# Fitting a nanobody to a DUF2237 protein

A phenylalanine sits on a helix of the target, a DUF2237 domain-containing protein from Alishewanella, with a glutamate about one turn away. These residues, a second helical stretch and the loop after it form the site explored here.

Target sequence: MMAFNIFGQELAACCFAPRTGFFRDGFCRTNQADLGSHVLCAQVTAEFLAFTLSQGNDLSTPRPEWDFPGLVPGDFWCLCALRWLAAEQAGVAPLLKLSACHQRALEFAPLELYQRYAVMEDANDL

Starting nanobody: DVQLQASGGGSVQAGGSLRLSCVASQNVSDFPVLGWYRQVPGSQRERVALIVVDVISYAGSVEGRFTISRDNAKNSIYLQMNNLKPEDSAVYYCRAADTRQYWGQGTQVTVSS

Predicted starting complex, target first:
């Protein structure tokens, strides 16, 4: 299944350890059953995890019944778009691996907003 | 609406200390994000220190020298600034946020060499 990122290019993998994504395949893929629109590949921080928990979104507690490992700061994870946006409004949005953010993220905010939160790339990877 | 009143700024020589205070018109515990920012003329306001629920973080340039704290009984947040440097000179603003943002009016810190 071909999926595209917010640049219109082939969607890059987000993370395999922890294995993320609505389908737990390491990609921020989505479909109509994904009501949360888990389309943003974000590197979570301690601030974000604390904030989103305060908003009713506990991402730190493992849920083995949901194949959810619990996140620690530094993990990459496919976040619900609206949860990331709430964090952005509060000034605690985590950085994004833009190539791994699904193009449906553009239904929630313009590209230039997401571009301000690009993770810093290692110069060796260029 | 929530009102924040910052105070404690002033002039100090390099190596000195100052303690900033910010008093809120309602419980600071109602806000998941509390913090201090600073701005020099011609530059963007930069984050200095945050308390996000119980998670504290600092800008790298102040880590080890500045300490943010809160006192829920006094509806206040504080910034203890030690070993001050001329590059710390700025207007300091306190902030409280949930999905809305509230800013204090700022207090000037001037550090002379």
């Amino acid at each position: 299944m071909m999926a595209f990122n917010i640049f219109g290019q082939e969607l890059a993998a987000c993370c395999f350890a922890p294995r993320t994504g609505f389908f737990r395949d390491g990609f921020c893929r989505t479909n109509q059953a994904d009501l949360g629109s888990h389309v943003l590949c974000a590197q979570v921080t301690a601030e974000f995890l604390a904030f989103t928990l305060s908003q009713g979104n506990d991402l730190s507690t493992p849920r083995p019944e949901w194949d959810f490992p619990g996140l620690v700061p530094g993990d990459f994870w496919c976040l619900c778009a609206l949860r990331w946006l709430a964090a952005e409004q509060a000034g605690v949005a985590p950085l994004l691996k833009l190539s791994a953010c699904h193009q449906r993220a553009l239904e929630f905010a313009p590209l230039e907003l997401y571009q301000r939160y690009a993770v810093m790339e290692d110069a060796n990877d260029l | 609406d929530v009102q924040l009143q910052a105070s404690g700024g002033g002039s100090v020589q390099a190596g000195g200390s100052l303690r900033l205070s910010c008093v809120a018109s309602q419980n600071v515990s109602d806000f998941p994000v509390l913090g201090w920012y600073r701005q020099v003329p011609g530059s963007q306001r930069e984050r200095v220190a945050l308390i996000v629920v119980d998670v504290i973080s600092y800008a790298g340039s102040v880590e080890g020298r500045f300490t943010i704290s809160r006192d829920n009984a006094k509806n206040s947040i504080y910034l203890q600034m030690n070993n001050l440097k001329p590059e710390d000179s700025a207007v300091y603003y306190c902030r409280a946020a949930d999905t809305r943002q509230y800013w204090g009016q700022g207090t000037q810190v001037t550090v002379s060499s």

Numbering runs sequentially along each chain and follows no antibody scheme. All structures and binding effects described here are computed, and none is measured.

Initially, the binder's P32 and V33 (CDR1) and V52 (CDR2) rest against the target's phenylalanine, F51. Binder S57 hydrogen-bonds to target E47, and binder R95 to the backbone of target A90. Each round edits the nanobody template, meaning the best design so far.

## Round 1

V33→I + Q101→H is predicted to bind worse. In the template, V33 lies against target F51 and V92, while Q101 in CDR3 grazes target Q89. Isoleucine may crowd that hydrophobic patch, but the variant has no reliable pose to confirm this.

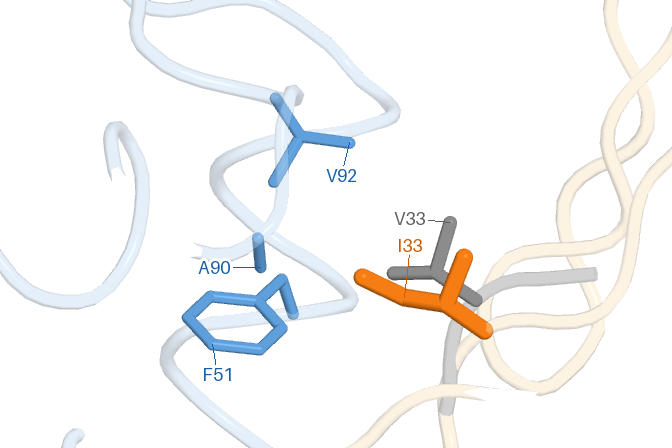
V33→I near target F51, A90 and V92, with the old side chain gray, the new one orange and target residues blue, as in all close-ups. These views use one predicted model apiece and draw its polar contacts as dashes; the text counts only contacts that most of the models share.

## Round 2

R95→Y + D98→S underperforms badly in silico. Both CDR3 residues meet target A90, R95 through a hydrogen bond and D98 only faintly. No dependable pose emerges; tyrosine plausibly cannot replace arginine's flexible reach to the backbone.

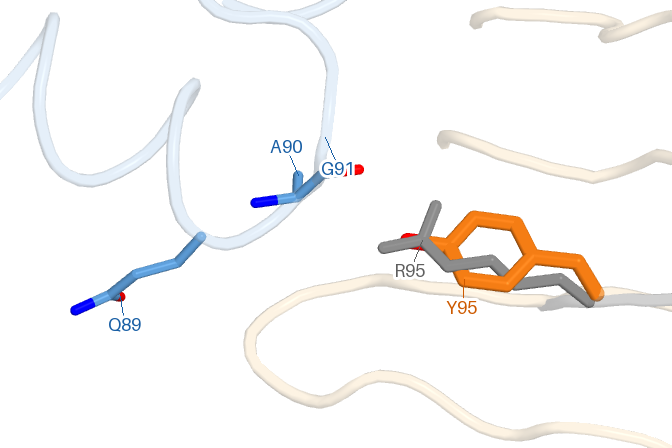
R95→Y, overlaid on the template's pose, near target Q89, A90 and G91.

## Round 3

With L50→I + A97→F, the modelled interface improves greatly, and both edits enter the template. In CDR3, A97 only brushed target A90, whereas F97 packs against F51, Q89 and A90. Its ring probably fills hydrophobic space that alanine leaves open. In CDR2, I50 remains peripheral, grazing target E47 as well as V92.

The binder's framework residue R47 also gains a salt bridge to target E47 and a hydrogen bond to the G91 backbone. Some packing is lost at binder P32, V53 and V55.

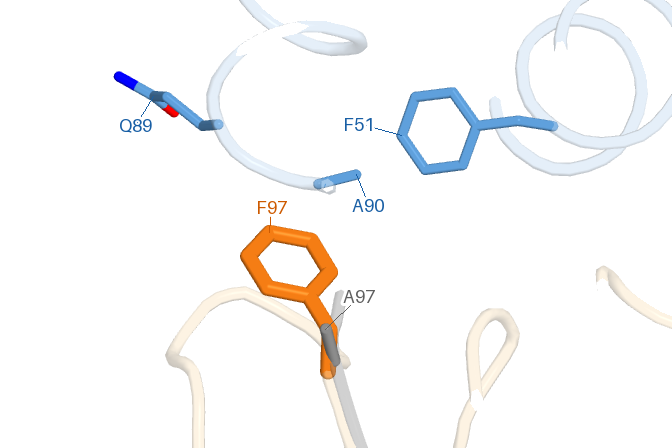
A97→F beside target F51, Q89 and A90.

## Round 4

V52→R + F97→H is predicted to be severely damaging. Binder V52 nestles against target E47, A50 and F51. Arginine could in principle pair with E47, but may be too bulky here, and histidine makes the ring at 97 more polar. The pose is too uncertain to separate these explanations.

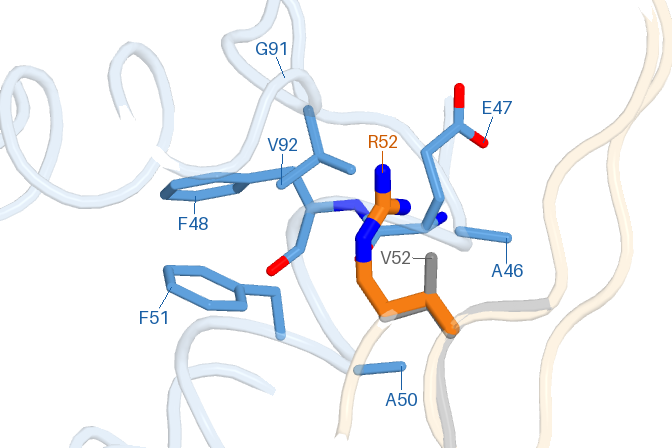
V52→R, overlaid on the template's pose, amid target residues including E47, A50 and F51.

## Round 5

S57→N + R95→K is predicted to bind far worse, and lacks a credible pose. Binder S57 now only skims target E47, while R95 hydrogen-bonds to the backbone of target Q89 and A90. Lysine keeps the charge, so arginine's broad, hydrogen-donating tip may be what matters.

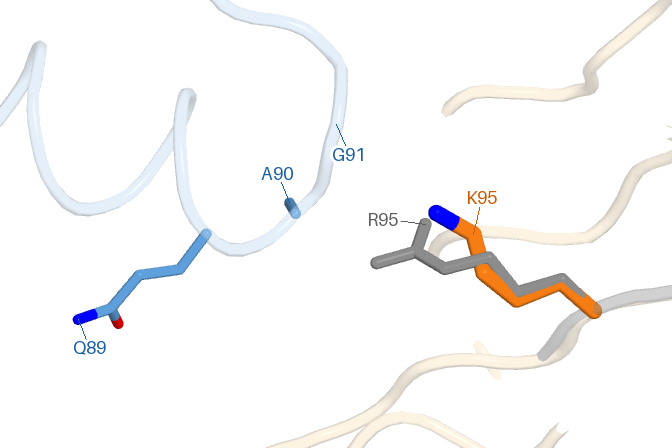
R95→K, overlaid on the template's pose, near target Q89, A90 and G91.

## Round 6

V33→I + I50→L underperforms in silico. I33 extends valine's packing from target F51 to A90 and V92, but L50 no longer grazes target E47, and binder R47 loses its hydrogen bond to G91. Wider contact need not mean a better fit.

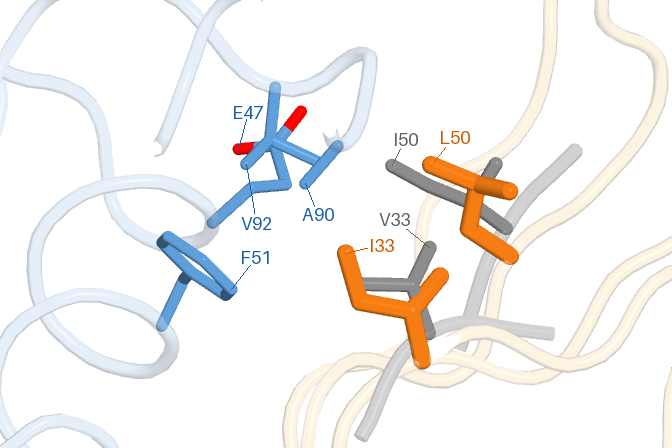
V33→I + I50→L near target E47, F51, A90 and V92.

## Round 7

The modelled interface deteriorates sharply with V33→F + F97→Y. Both original side chains press on target F51. A new ring and an added hydroxyl could overfill that shared space, although the variant cannot be placed with confidence.

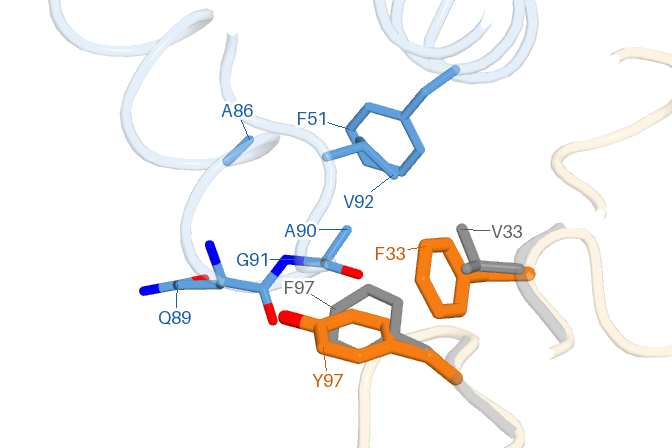
V33→F + F97→Y, overlaid on the template's pose, amid target residues including F51, A90 and V92.

## Round 8

P32→L + F97→Y is likewise predicted to bind much worse, with no trustworthy pose. Binder P32 lightly touches target S54 and Q55, and its rigidity may shape CDR1. Tyrosine's hydroxyl may again be awkward to bury where F97 packs.

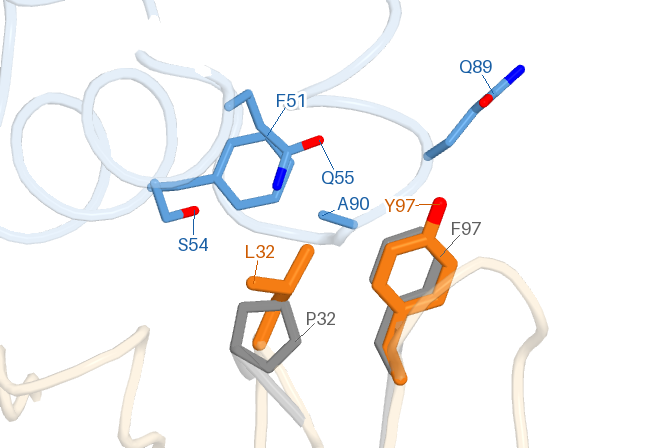
P32→L + F97→Y, overlaid on the template's pose, near target F51, S54, Q55, Q89 and A90.

## Round 9

V53→I + R95→H is predicted to be highly damaging. Binder V53, in CDR2, only brushes target A50 and S54. The pose is unresolved, but histidine is probably too short to reproduce R95's bonds to the target backbone.

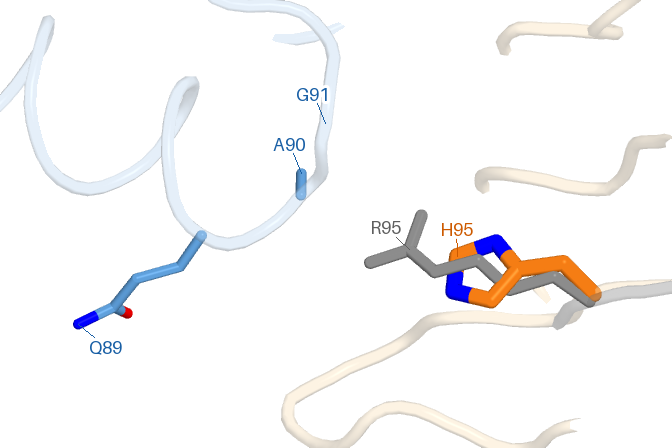
R95→H, overlaid on the template's pose, near target Q89, A90 and G91.

## Round 10

T99→S + R100→Q outperforms the template in silico, and both edits are kept. Neither CDR3 position holds a steady contact with the target before or after, so contacts do not explain the gain.

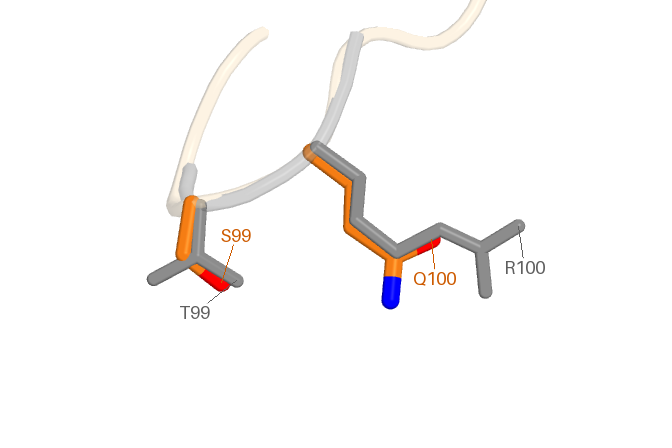
T99→S + R100→Q, with no target residue close enough to draw.

## Round 11

V53→A + F97→L is predicted to bind far worse, leaving the pose in doubt. Alanine trims a marginal contact with target A50 and S54. Leucine stays hydrophobic, but may lack the flat face needed to cover target F51, Q89 and A90.

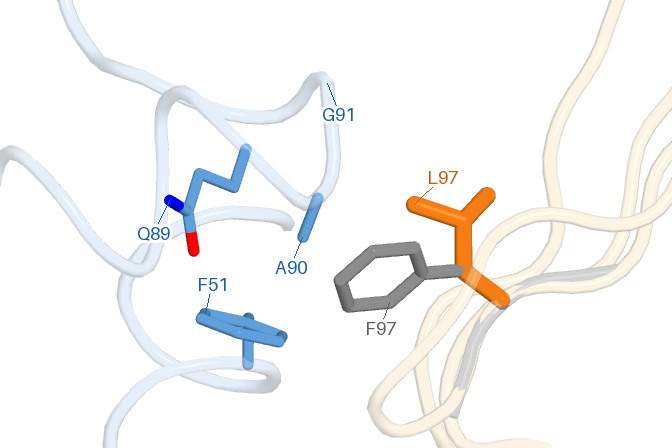
F97→L, overlaid on the template's pose, near target F51, Q89, A90 and G91.

## Round 12

With V55→M + F97→H, the modelled interface deteriorates greatly. In CDR2, M55 keeps valine's contacts with target A46 and E47 but loses A50. H97 keeps target Q89 and A90 but loses F51. New packing of binder R95 on A90 apparently cannot offset these hydrophobic losses.

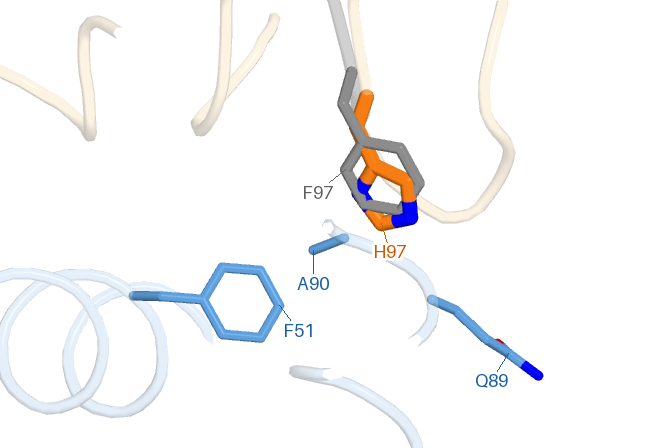
F97→H beside target F51, Q89 and A90.

## Round 13

V55→W + F97→M falls far short of the template in silico and yields no convincing pose. Tryptophan may be too large for valine's seat on target A46, E47 and A50, while flexible methionine may substitute poorly for the F97 ring.

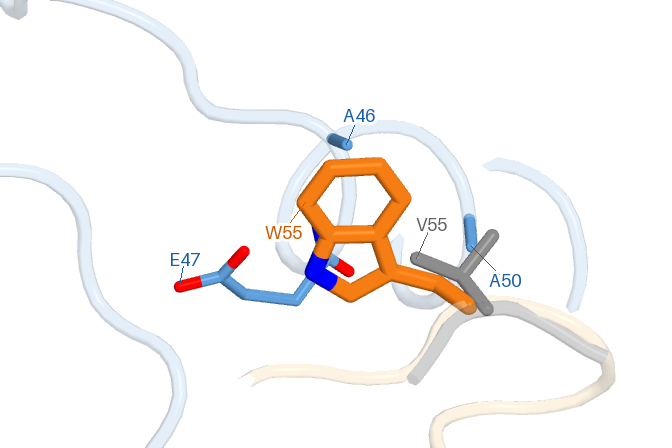
V55→W, overlaid on the template's pose, near target A46, E47 and A50.

## Round 14

Predicted binding is much worse for V33→M + V52→L. Both valines lie against target F51, and both replacements are longer. Crowding is a reasonable inference, though no firm pose supports it.

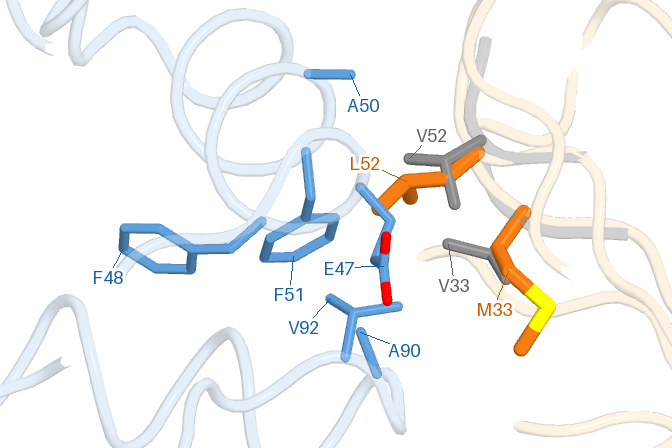
V33→M + V52→L, overlaid on the template's pose, amid target residues including E47, F51 and V92.

## Round 15

V52→I + S57→A is predicted to be very damaging, and its pose is uncertain. Isoleucine adds bulk against target E47, A50 and F51, while alanine removes a hydroxyl near E47. Either could be responsible.

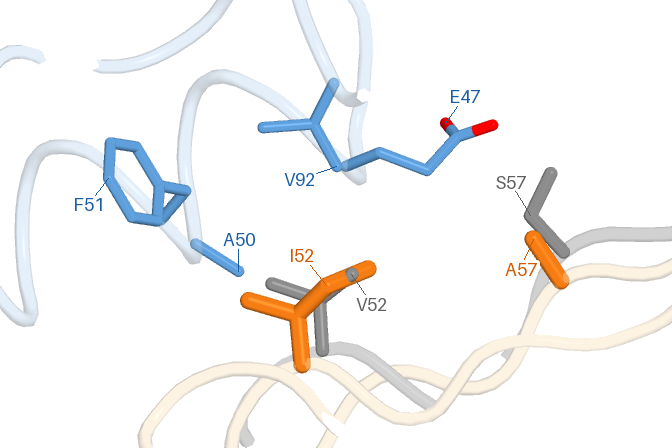
V52→I + S57→A near target E47, A50, F51 and V92.

## Round 16

V52→A + S57→T is predicted to bind better and becomes the template. A52 gives up target A50 and F51 but retains E47. Where serine barely reached E47, T57 hydrogen-bonds to it and packs against it. Binder V33 also gains packing on target V92, and V53 on A50. A smaller residue at 52 may let CDR2 settle closer, though neither edit is tested alone.

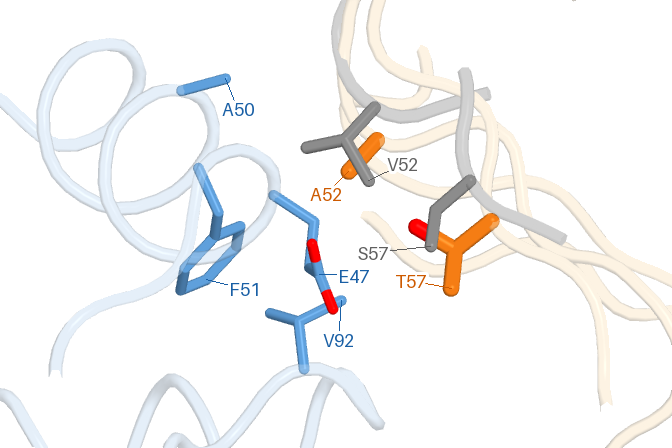
V52→A + S57→T near target E47, A50, F51 and V92.

## Round 17

P32→R + T57→M underperforms heavily in silico, without a reliable pose. In this template, P32 rests on target F51, where a long, charged arginine seems ill suited. Methionine cannot supply T57's hydrogen bond to target E47.

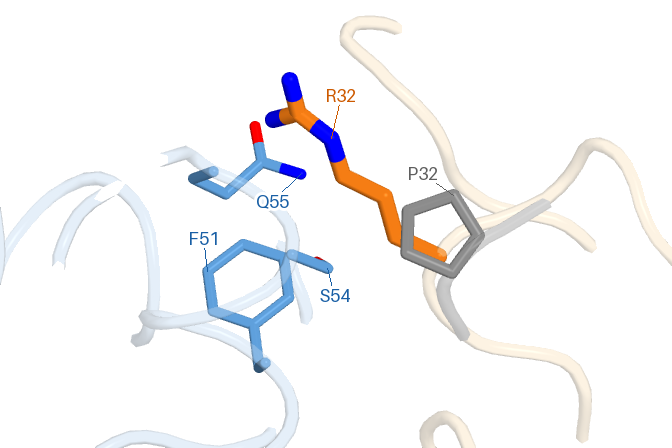
P32→R, overlaid on the template's pose, near target F51, S54 and Q55.

## Round 18

The modelled interface deteriorates steeply with V55→A + F97→S. A55 holds target A46 but loses E47 and A50, while S97 holds A90 but loses F51 and Q89. Binder R47 gains a salt bridge to target E47, and Q101 a hydrogen bond to the Q89 backbone, but these apparently cannot replace the lost packing.

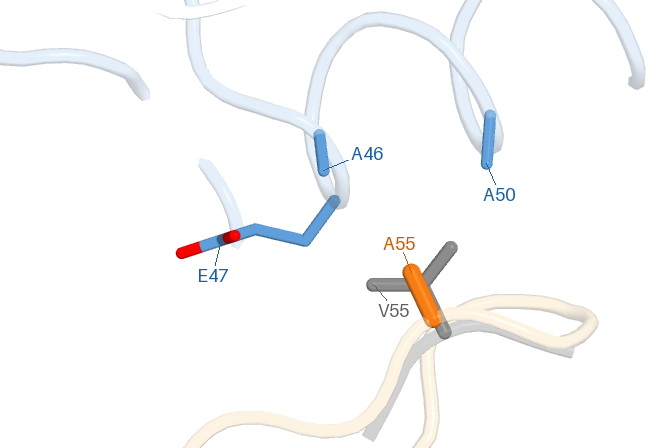
V55→A beside target A46, E47 and A50.

## What this target wants

The best design comes from round 16 and carries L50→I + V52→A + S57→T + A97→F + T99→S + R100→Q. It is predicted to bind far better than the start, with a confidently modelled interface.

Final nanobody: DVQLQASGGGSVQAGGSLRLSCVASQNVSDFPVLGWYRQVPGSQRERVAIIAVDVITYAGSVEGRFTISRDNAKNSIYLQMNNLKPEDSAVYYCRAFDSQQYWGQGTQVTVSS

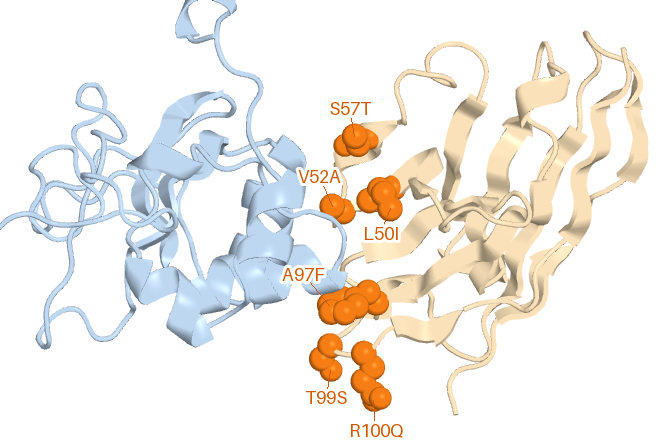
The final complex, with the target pale blue, the binder pale orange and side chains that differ from the start as orange spheres.

The predictions favor a snug hydrophobic cover for target F51, built from binder P32, V33 and a phenylalanine at 97 that also reaches target Q89 and A90. Around target E47, they favor a small residue at binder position 52 and a hydroxyl-bearing threonine at 57, with compact V53 and V55 resting on the same helix. They also favor arginine at binder position 95, bonding to the target backbone at Q89 and A90, while framework R47 bonds to the backbone of G91.

The changes to avoid, by these predictions, are extra bulk at binder positions 33 and 52, replacement of P32, V55 or R95, and polar or nonaromatic substitutes for F97. Because every edit comes paired with another, each single-position preference remains an inference.